Interviewer: The target is a bacterial MoaD/ThiS family protein: MDPGTHITVQVPGPLRAYCAGARELSVSAANVQAALLDLERRYPTLYAGVCHETGAVRRHINLFVNSNNVRDLQGVDTPLAPGDVLIILPSVSGG

The starting minibinder is: SEAEKLEAMRMLLELSDMVAELTKLLEAGKTDPEAFREFLEEAEKFKKLFKELDAFAKRVKAKKSFMESLYKHNEKFEELMEEAKKQ

In silico complex, binder last:
């Protein structure tokens, strides 16, 4: 068993109810997609808030690896290194 | 540095959480004076954190996308404040 890449997922306030109020989750995953699939397995309601049933990230959800939006990287294929932080940040909308 | 940019991201997440909380408090404050008092207190905290993050992000040369997100959060905050004045 590969020991995996231990990273932290930062959960926005509106979604914390779906992971028992946790602000952060420890995840072992080699890339963003694997991290999202780990969330699907362990916290299916949280996952549904981040991704469509097709597996695509919802339009109003921004994902960052540390300080970089994954749109500027390799999307969900973006690799993760030990100690990386995957940040889930909802977009804000006017009115 | 990368550590400073990560700290800026953590602060932005805090602002995002505050916008969500302010939205809830404003709605509750329509019928609950204590919730409206909490809204005003949280609004003051938002203003202070926004000023701090704006200055910090400029100093660490945060990306344009970060700055855009920061200002969109402040836009939403100002909308909530305008709505609050109608109450």
């Amino acid at each position: 068993m590969d020991p995996g890449t231990h990273i932290t997922v930062q959960v926005p306030g509106p979604l914390r109810a779906y992971c028992a109020g946790a602000r952060e989750l420890s995840v072992s995953a080699a890339n963003v997609q694997a991290a999202l699939l780990d969330l699907e397995r362990r916290y299916p309601t949280l996952y549904a808030g981040v991704c469509h049933e097709t597996g695509a990230v919802r339009r109003h959800i921004n994902l960052f690896v540390n300080s970089n939006n994954v749109r500027d990287l390799q999307g969900v294929d973006t690799p993760l290194a030990p100690g990386d932080v995957l940040i889930i940040l909802p977009s804000v909308s006017g009115g | 540095s990368e550590a400073e940019k990560l700290e800026a991201m953590r602060m932005l997440l805090e602002l995002s959480d505050m916008v969500a909380e302010l939205t809830k408090l404003l709605e509750a404050g329509k019928t609950d004076p204590e919730a409206f008092r909490e809204f005003l207190e949280e609004a003051e905290k938002f203003k202070k954190l926004f000023k701090e993050l704006d200055a910090f992000a400029k100093r660490v040369k945060a990306k344009k996308s970060f700055m855009e997100s920061l200002y969109k959060h402040n836009e939403k905050f100002e909308e909530l404040m305008e709505e609050a004045k109608k109450q």

Designer: All structures and binding effects discussed here are computed predictions, not experimental measurements.

Interviewer: What does K63Q/H73M do?

Designer: It makes no appreciable predicted difference, so the starting design remains the parent. In the binder's loop, Gln63 keeps the hydrogen bond that Lys63 makes to target Asn68. On binder helix 3, Met73 rests against target Leu89, whereas His73 rests against target Val92. Binder Arg10 also loses its salt bridge to target Glu24.

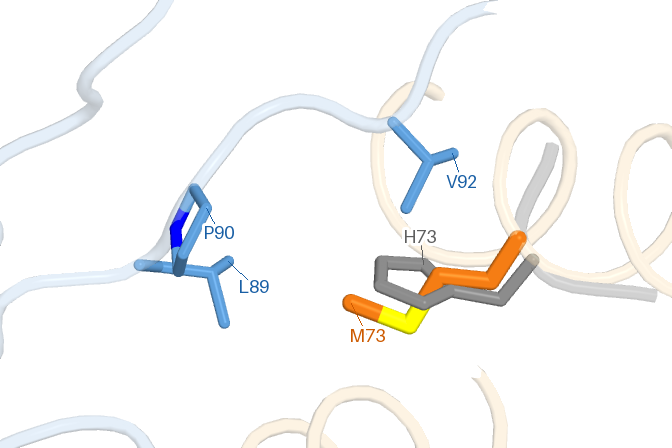
H73M is shown near target Leu89, Pro90 and Val92, with the old side chain gray, the new one orange and target residues blue. Dashes in these pictures mark polar contacts in a single prediction; only those that persist from model to model count as bonds in the text.

Interviewer: What about K5R/L6F, on helix 1?

Designer: That brings a large predicted loss, with no reliable placement of the binder. In the parent, Lys5 only grazes target Ser67, while Leu6 lies against target Asn66. A rigid aromatic ring may not fit the leucine's space, but this pair cannot separate the substitutions.

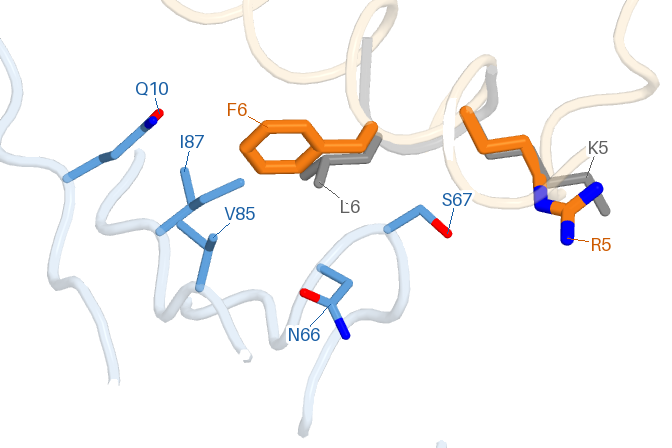
K5R/L6F is shown with target Gln10, Asn66, Ser67, Val85 and Ile87.

Interviewer: And L13F/D17S, farther along that helix?

Designer: It is expected to hurt badly, and again the binding arrangement is uncertain. The parent's Leu13 nestles against target Gln10 and Pro12. Its Asp17 forms a hydrogen bond with the target's Gly13 backbone and a salt bridge with target Arg16. Phenylalanine adds bulk and serine removes the charge, and either could be responsible.

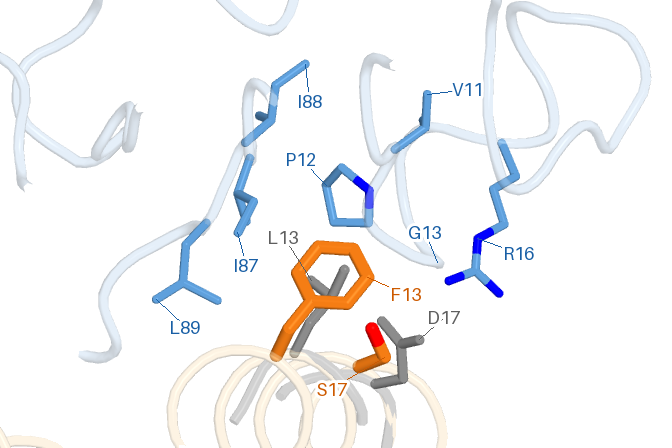
L13F/D17S is shown with target Pro12, Gly13, Arg16 and Leu89.

Interviewer: How does D17L fare alone?

Designer: The predicted loss is large, and the complex cannot be modelled with confidence. Leucine is close to aspartate in size, but can neither accept a hydrogen bond from target Gly13 nor balance the charge of target Arg16. I infer that the carboxylate anchors this part of the binder. The parent stays.

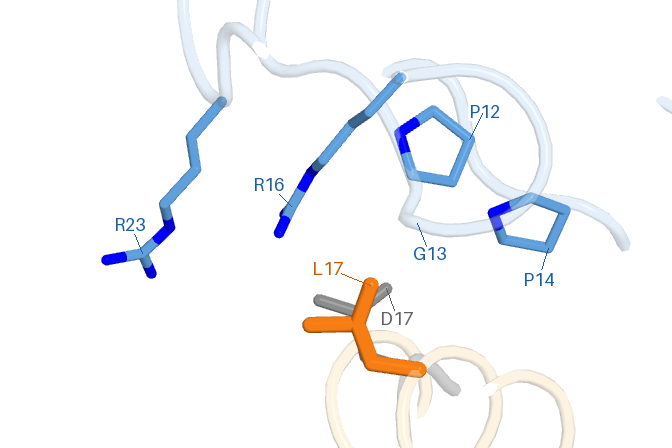
D17L is shown beside target Pro12, Gly13, Pro14 and Arg16.

Interviewer: What happens with K72R, on helix 3?

Designer: Predicted binding is essentially unchanged, and the substitution is left behind. Binder Lys72 brushes target Val92, while Arg72 leans on target Ser93. Both side chains are long and positive, and the extra contact apparently adds little.

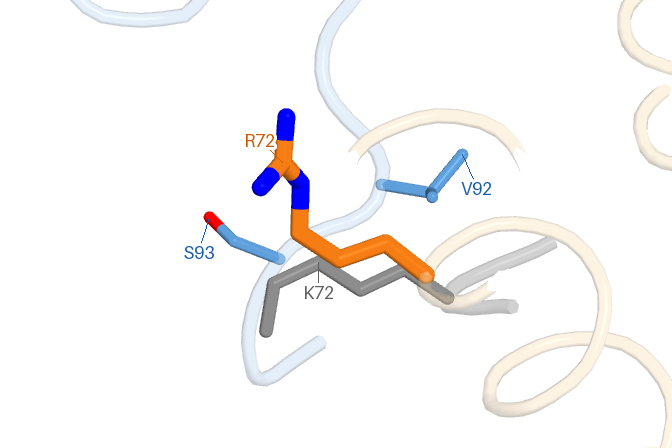
K72R is shown next to target Val92 and Ser93.

Interviewer: And F66M, on the same helix?

Designer: This is a large predicted gain, and the design becomes the parent. Binder Phe66 has no consistent contact with the target, and Met66 only skims target Phe64, which hardly explains so much. Perhaps the slimmer, flexible side chain lets the binder's helices settle better against the target.

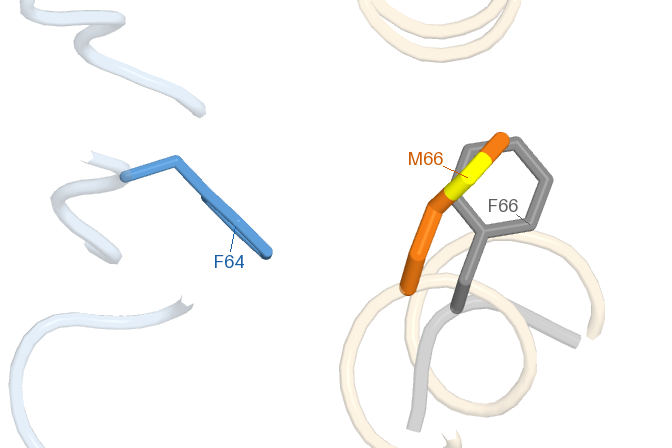
F66M is shown near target Phe64.

Interviewer: What does Y71F do to that parent?

Designer: It is expected neither to help nor to hurt, so Tyr71 stays. Neither ring makes lasting contact with the target, which suggests that the hydroxyl at this helix 3 position matters little to the interface.

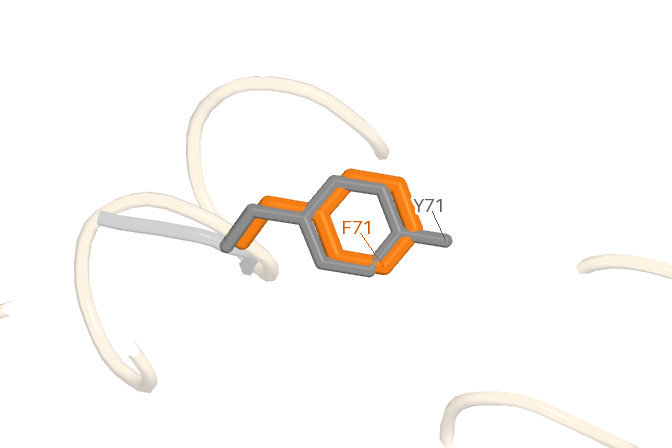
Y71F is shown with no target residue close enough to draw.

Interviewer: How about K5L/L13N?

Designer: The pair is expected to hurt and is dropped. Binder Leu5 grazes target Ser67 just as lysine does. Binder Asn13 makes a hydrogen bond to target Gln10 but gives up leucine's packing against Gln10 and Pro12. Meanwhile, binder Met66 gains contact with target Ser67, and binder Leu6 loses contact with target Val85. Polar bonding may be a poor substitute for nonpolar packing at position 13, though that substitution isn't isolated.

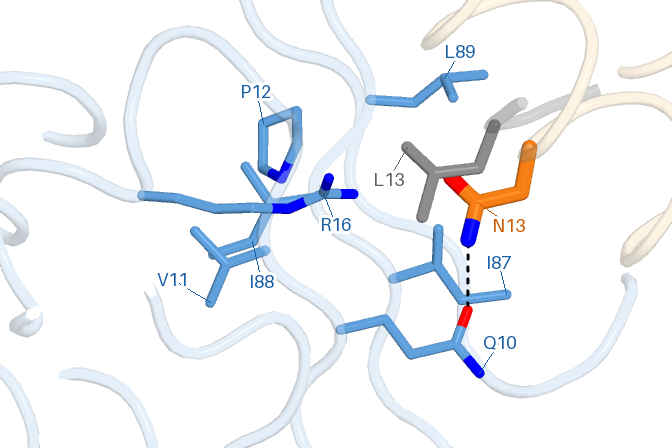
L13N is shown among target Gln10, Pro12, Ile87 and Leu89.

Interviewer: What comes of K63A/K72E?

Designer: A predicted gain, and both substitutions pass into the new parent. Binder position 63 has only glancing contact with target Ser67 and Asn68, before and after. Binder Glu72, where lysine merely brushes target Val92, lies along the target's Ser91, Val92 and Ser93. It forms hydrogen bonds to both serines, including the Ser93 backbone. A carboxylate suits hydroxyl and amide donors, so it plausibly contributes, but the credit belongs to the pair.

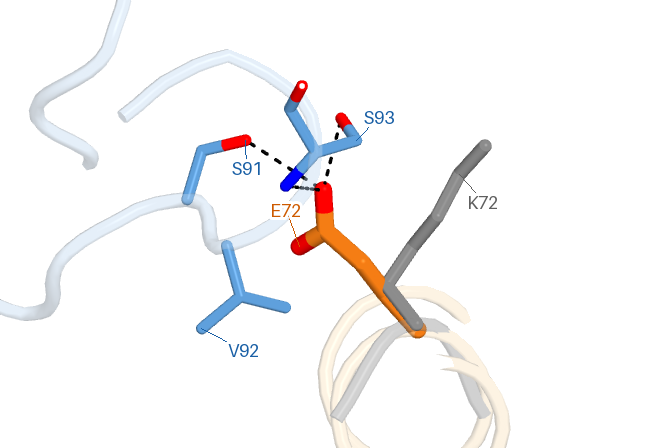
K72E is shown alongside target Ser91, Val92 and Ser93.

Interviewer: And A62Q/S69L?

Designer: This design shows a predicted loss and is not kept. In the binder's loop, Gln62 just reaches target Ser67, whereas alanine has no steady partner. On helix 3, Ser69 lightly touches target Asn62, Phe64 and Leu89, while Leu69 presses against target Asn62, Phe64 and Ser91. However, binder Glu72 loses its packing on target Ser91 and its bond to the Ser93 backbone, and binder His73 leaves target Leu89. Either substitution might disturb them.

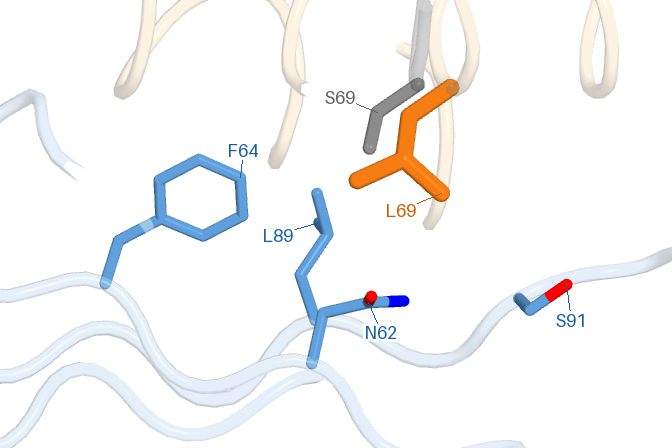
S69L is shown with target Asn62, Phe64, Leu89 and Ser91.

Interviewer: What about S69Y/H73F?

Designer: Here the predicted loss is large. Binder Tyr69 forms a hydrogen bond to target Asn62 and packs against Asn62, Phe64 and Leu89. Binder Phe73 keeps histidine's contacts with target Leu89 and Val92. Yet binder Ser65 loses its hydrogen bond to target Asp72, and binder Glu72 lets go of target Ser91. The added bulk may shift helix 3.

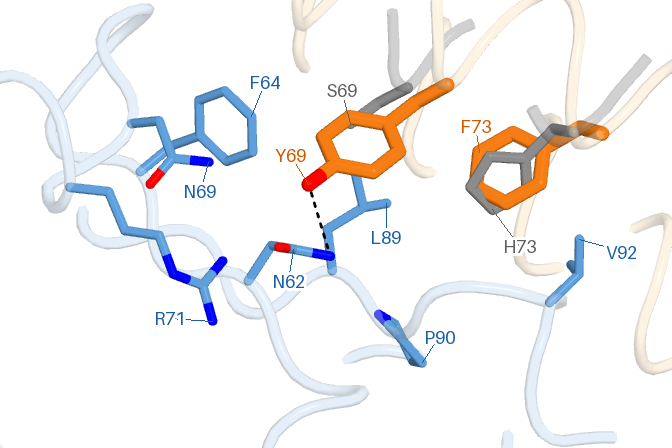
S69Y/H73F is shown with target Asn62, Phe64, Leu89 and Val92.

Interviewer: What does A62Q do by itself?

Designer: It is expected to hurt, so Ala62 stays. Binder Gln62 gains a hydrogen bond to target Ser67, but binder Ser65 trades its bond to target Asp72 for one to the target's Asn69 backbone. Binder Glu72 also loses its hold on target Ser91. The new loop contact seems to cost better ones, and glutamine could account for the loss with A62Q/S69L.

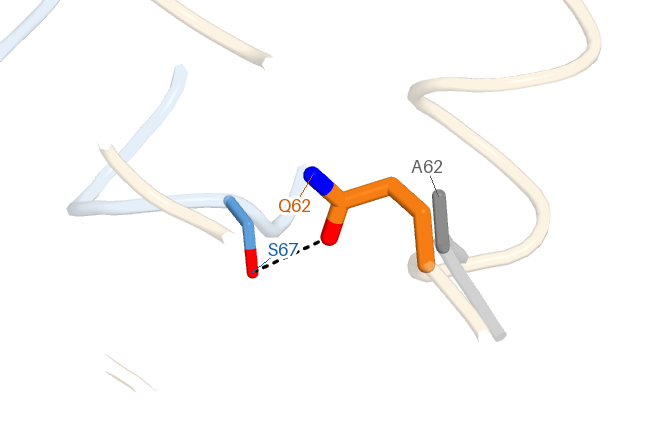
A62Q is shown beside target Ser67.

Interviewer: And K5R alone?

Designer: The prediction hardly moves, and Lys5 remains. Arginine, like lysine, only skims target Ser67. That points to L6F as the likelier cause of the loss with K5R/L6F, although the parent has changed since then.

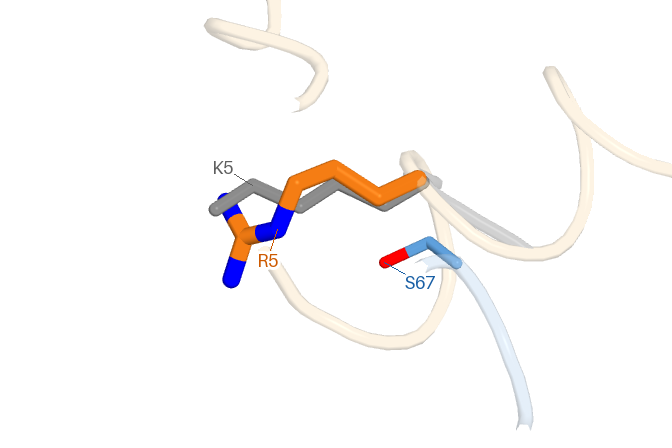
K5R is shown near target Ser67.

Interviewer: How does S69L/H73Y fare?

Designer: It yields a predicted gain and becomes the parent. Binder Leu69 turns serine's light touches into packing against target Asn62, Phe64 and Leu89. Binder Tyr73 gives up histidine's contact with target Leu89, keeps target Val92, and adds a hydrogen bond to the target's Pro90 backbone. Binder Leu13 now packs against target Leu89, and binder Glu72 bonds to the target's Val92 backbone. Leucine appears to fill a largely nonpolar space while tyrosine reaches a carbonyl, but their shares are unknown.

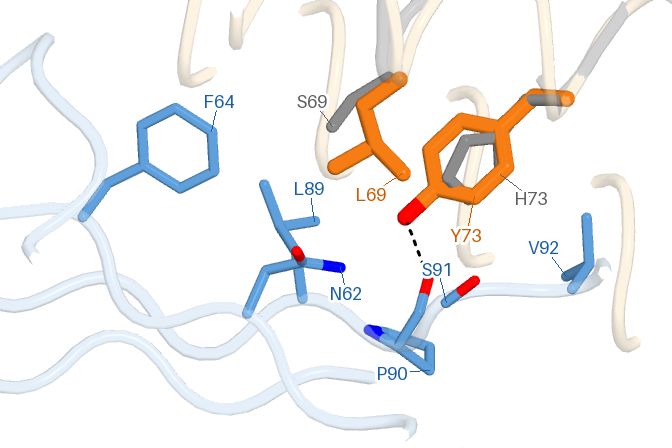
S69L/H73Y is shown with target Asn62, Phe64, Leu89, Pro90 and Val92.

Interviewer: What about K5Y/S65G?

Designer: That pair is expected to hurt, so the parent stands. Binder Tyr5 makes fuller contact with target Ser67 than lysine does. Binder Gly65 only brushes target Phe64 and lacks serine's hydrogen bond to target Asp72. Glycine also tends to weaken helices, making it my main suspect, though tyrosine isn't cleared.

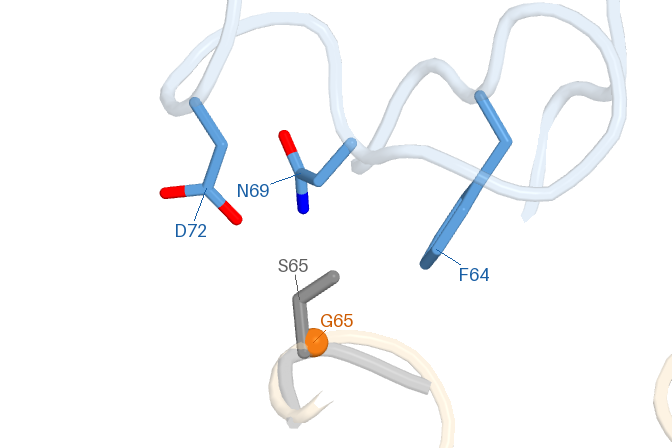
S65G is shown near target Phe64, Asn69 and Asp72.

Interviewer: And L69Y?

Designer: The result is a large predicted loss. Binder Tyr69 keeps leucine's packing partners and adds hydrogen bonds to target Asn62 and Asn69, while binder Tyr73 gains contact with target Leu89. But other contacts go: binder Leu13 with target Leu89, binder Ser65 with target Asp72, and the packing of binder Glu72 on target Ser91. As with S69Y/H73F, tyrosine seems too big to fit without displacing its neighbors.

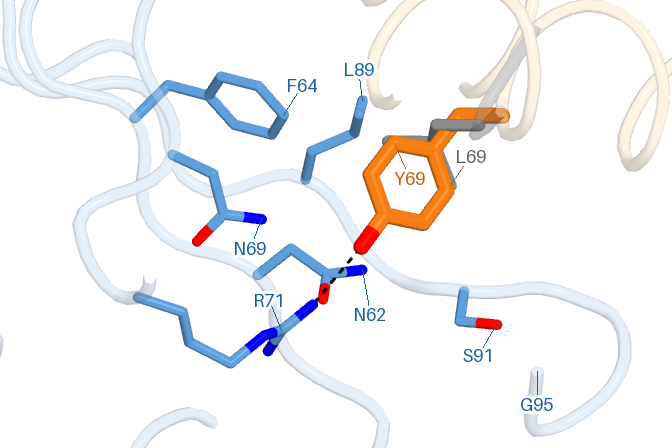
L69Y is shown among target Asn62, Phe64, Asn69 and Leu89.

Interviewer: What happens with L12K/L69I?

Designer: It is expected to hurt severely, leaving no dependable model of the complex. The parent's Leu12, on helix 1, and Leu69 both lie against target Leu89. Lysine brings a charge to that nonpolar patch, and isoleucine branches nearer the backbone than leucine. Either could spoil the fit.

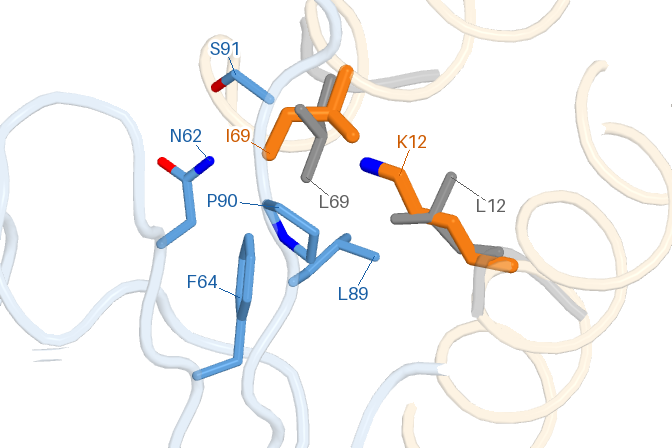
L12K/L69I is shown with target Asn62, Phe64, Leu89 and Pro90.

Interviewer: And K5D/M66I?

Designer: The pair gives a large predicted loss and is dropped. Binder Asp5 still only grazes target Ser67. Binder Ile66 faintly touches target Phe64 and Ser67, whereas this parent's Met66 packs against Ser67. Binder Ser65 gains contact with target Phe64 but loses its bond to target Asp72, and binder Leu6 slips off target Val85. Isoleucine may be too stiff here, though the charge reversal could also contribute.

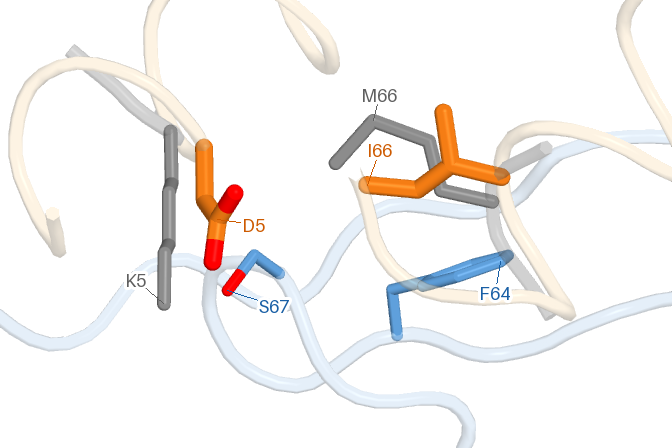
K5D/M66I is shown with target Phe64 and Ser67.

Interviewer: Which design is best overall?

Designer: The one carrying K63A/F66M/S69L/K72E/H73Y, a large predicted gain over the start, with a confidently modelled interface. Its sequence is: SEAEKLEAMRMLLELSDMVAELTKLLEAGKTDPEAFREFLEEAEKFKKLFKELDAFAKRVKAAKSMMELLYEYNEKFEELMEEAKKQ

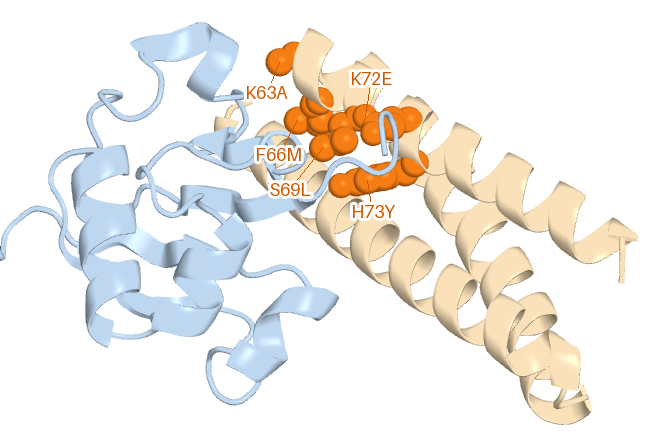
The final complex is shown with the target pale blue, the binder pale orange and side chains that differ from the start as orange spheres.

Interviewer: What does this target want from a binder?

Designer: On helix 1, the predictions favor nonpolar side chains: Leu6 against target Asn66 and Val85, Met9 against target Phe64, Ser67 and Ile87, Leu12 and Leu13 around target Leu89 and Pro12, and Ala20 against target Pro14. They also favor Asp17, whose carboxylate meets target Gly13 and Arg16.

On helix 3, they favor Ser65 bonding to target Asp72, a flexible Met66, and Leu69 against target Phe64 and Leu89. The target's Pro90 to Ser93 stretch suits hydrogen-bonding partners such as binder Glu72 and Tyr73, with binder Lys76 resting on target Val92.

Within the binder, they argue against leucine at 17, glutamine at 62 and tyrosine at 69. From paired substitutions, they also caution against aromatics at 6 or 13, polar residues at 12 or 13, glycine at 65 and isoleucine at 66 or 69. A new hydrogen bond tends not to pay when it dislodges the contacts around it.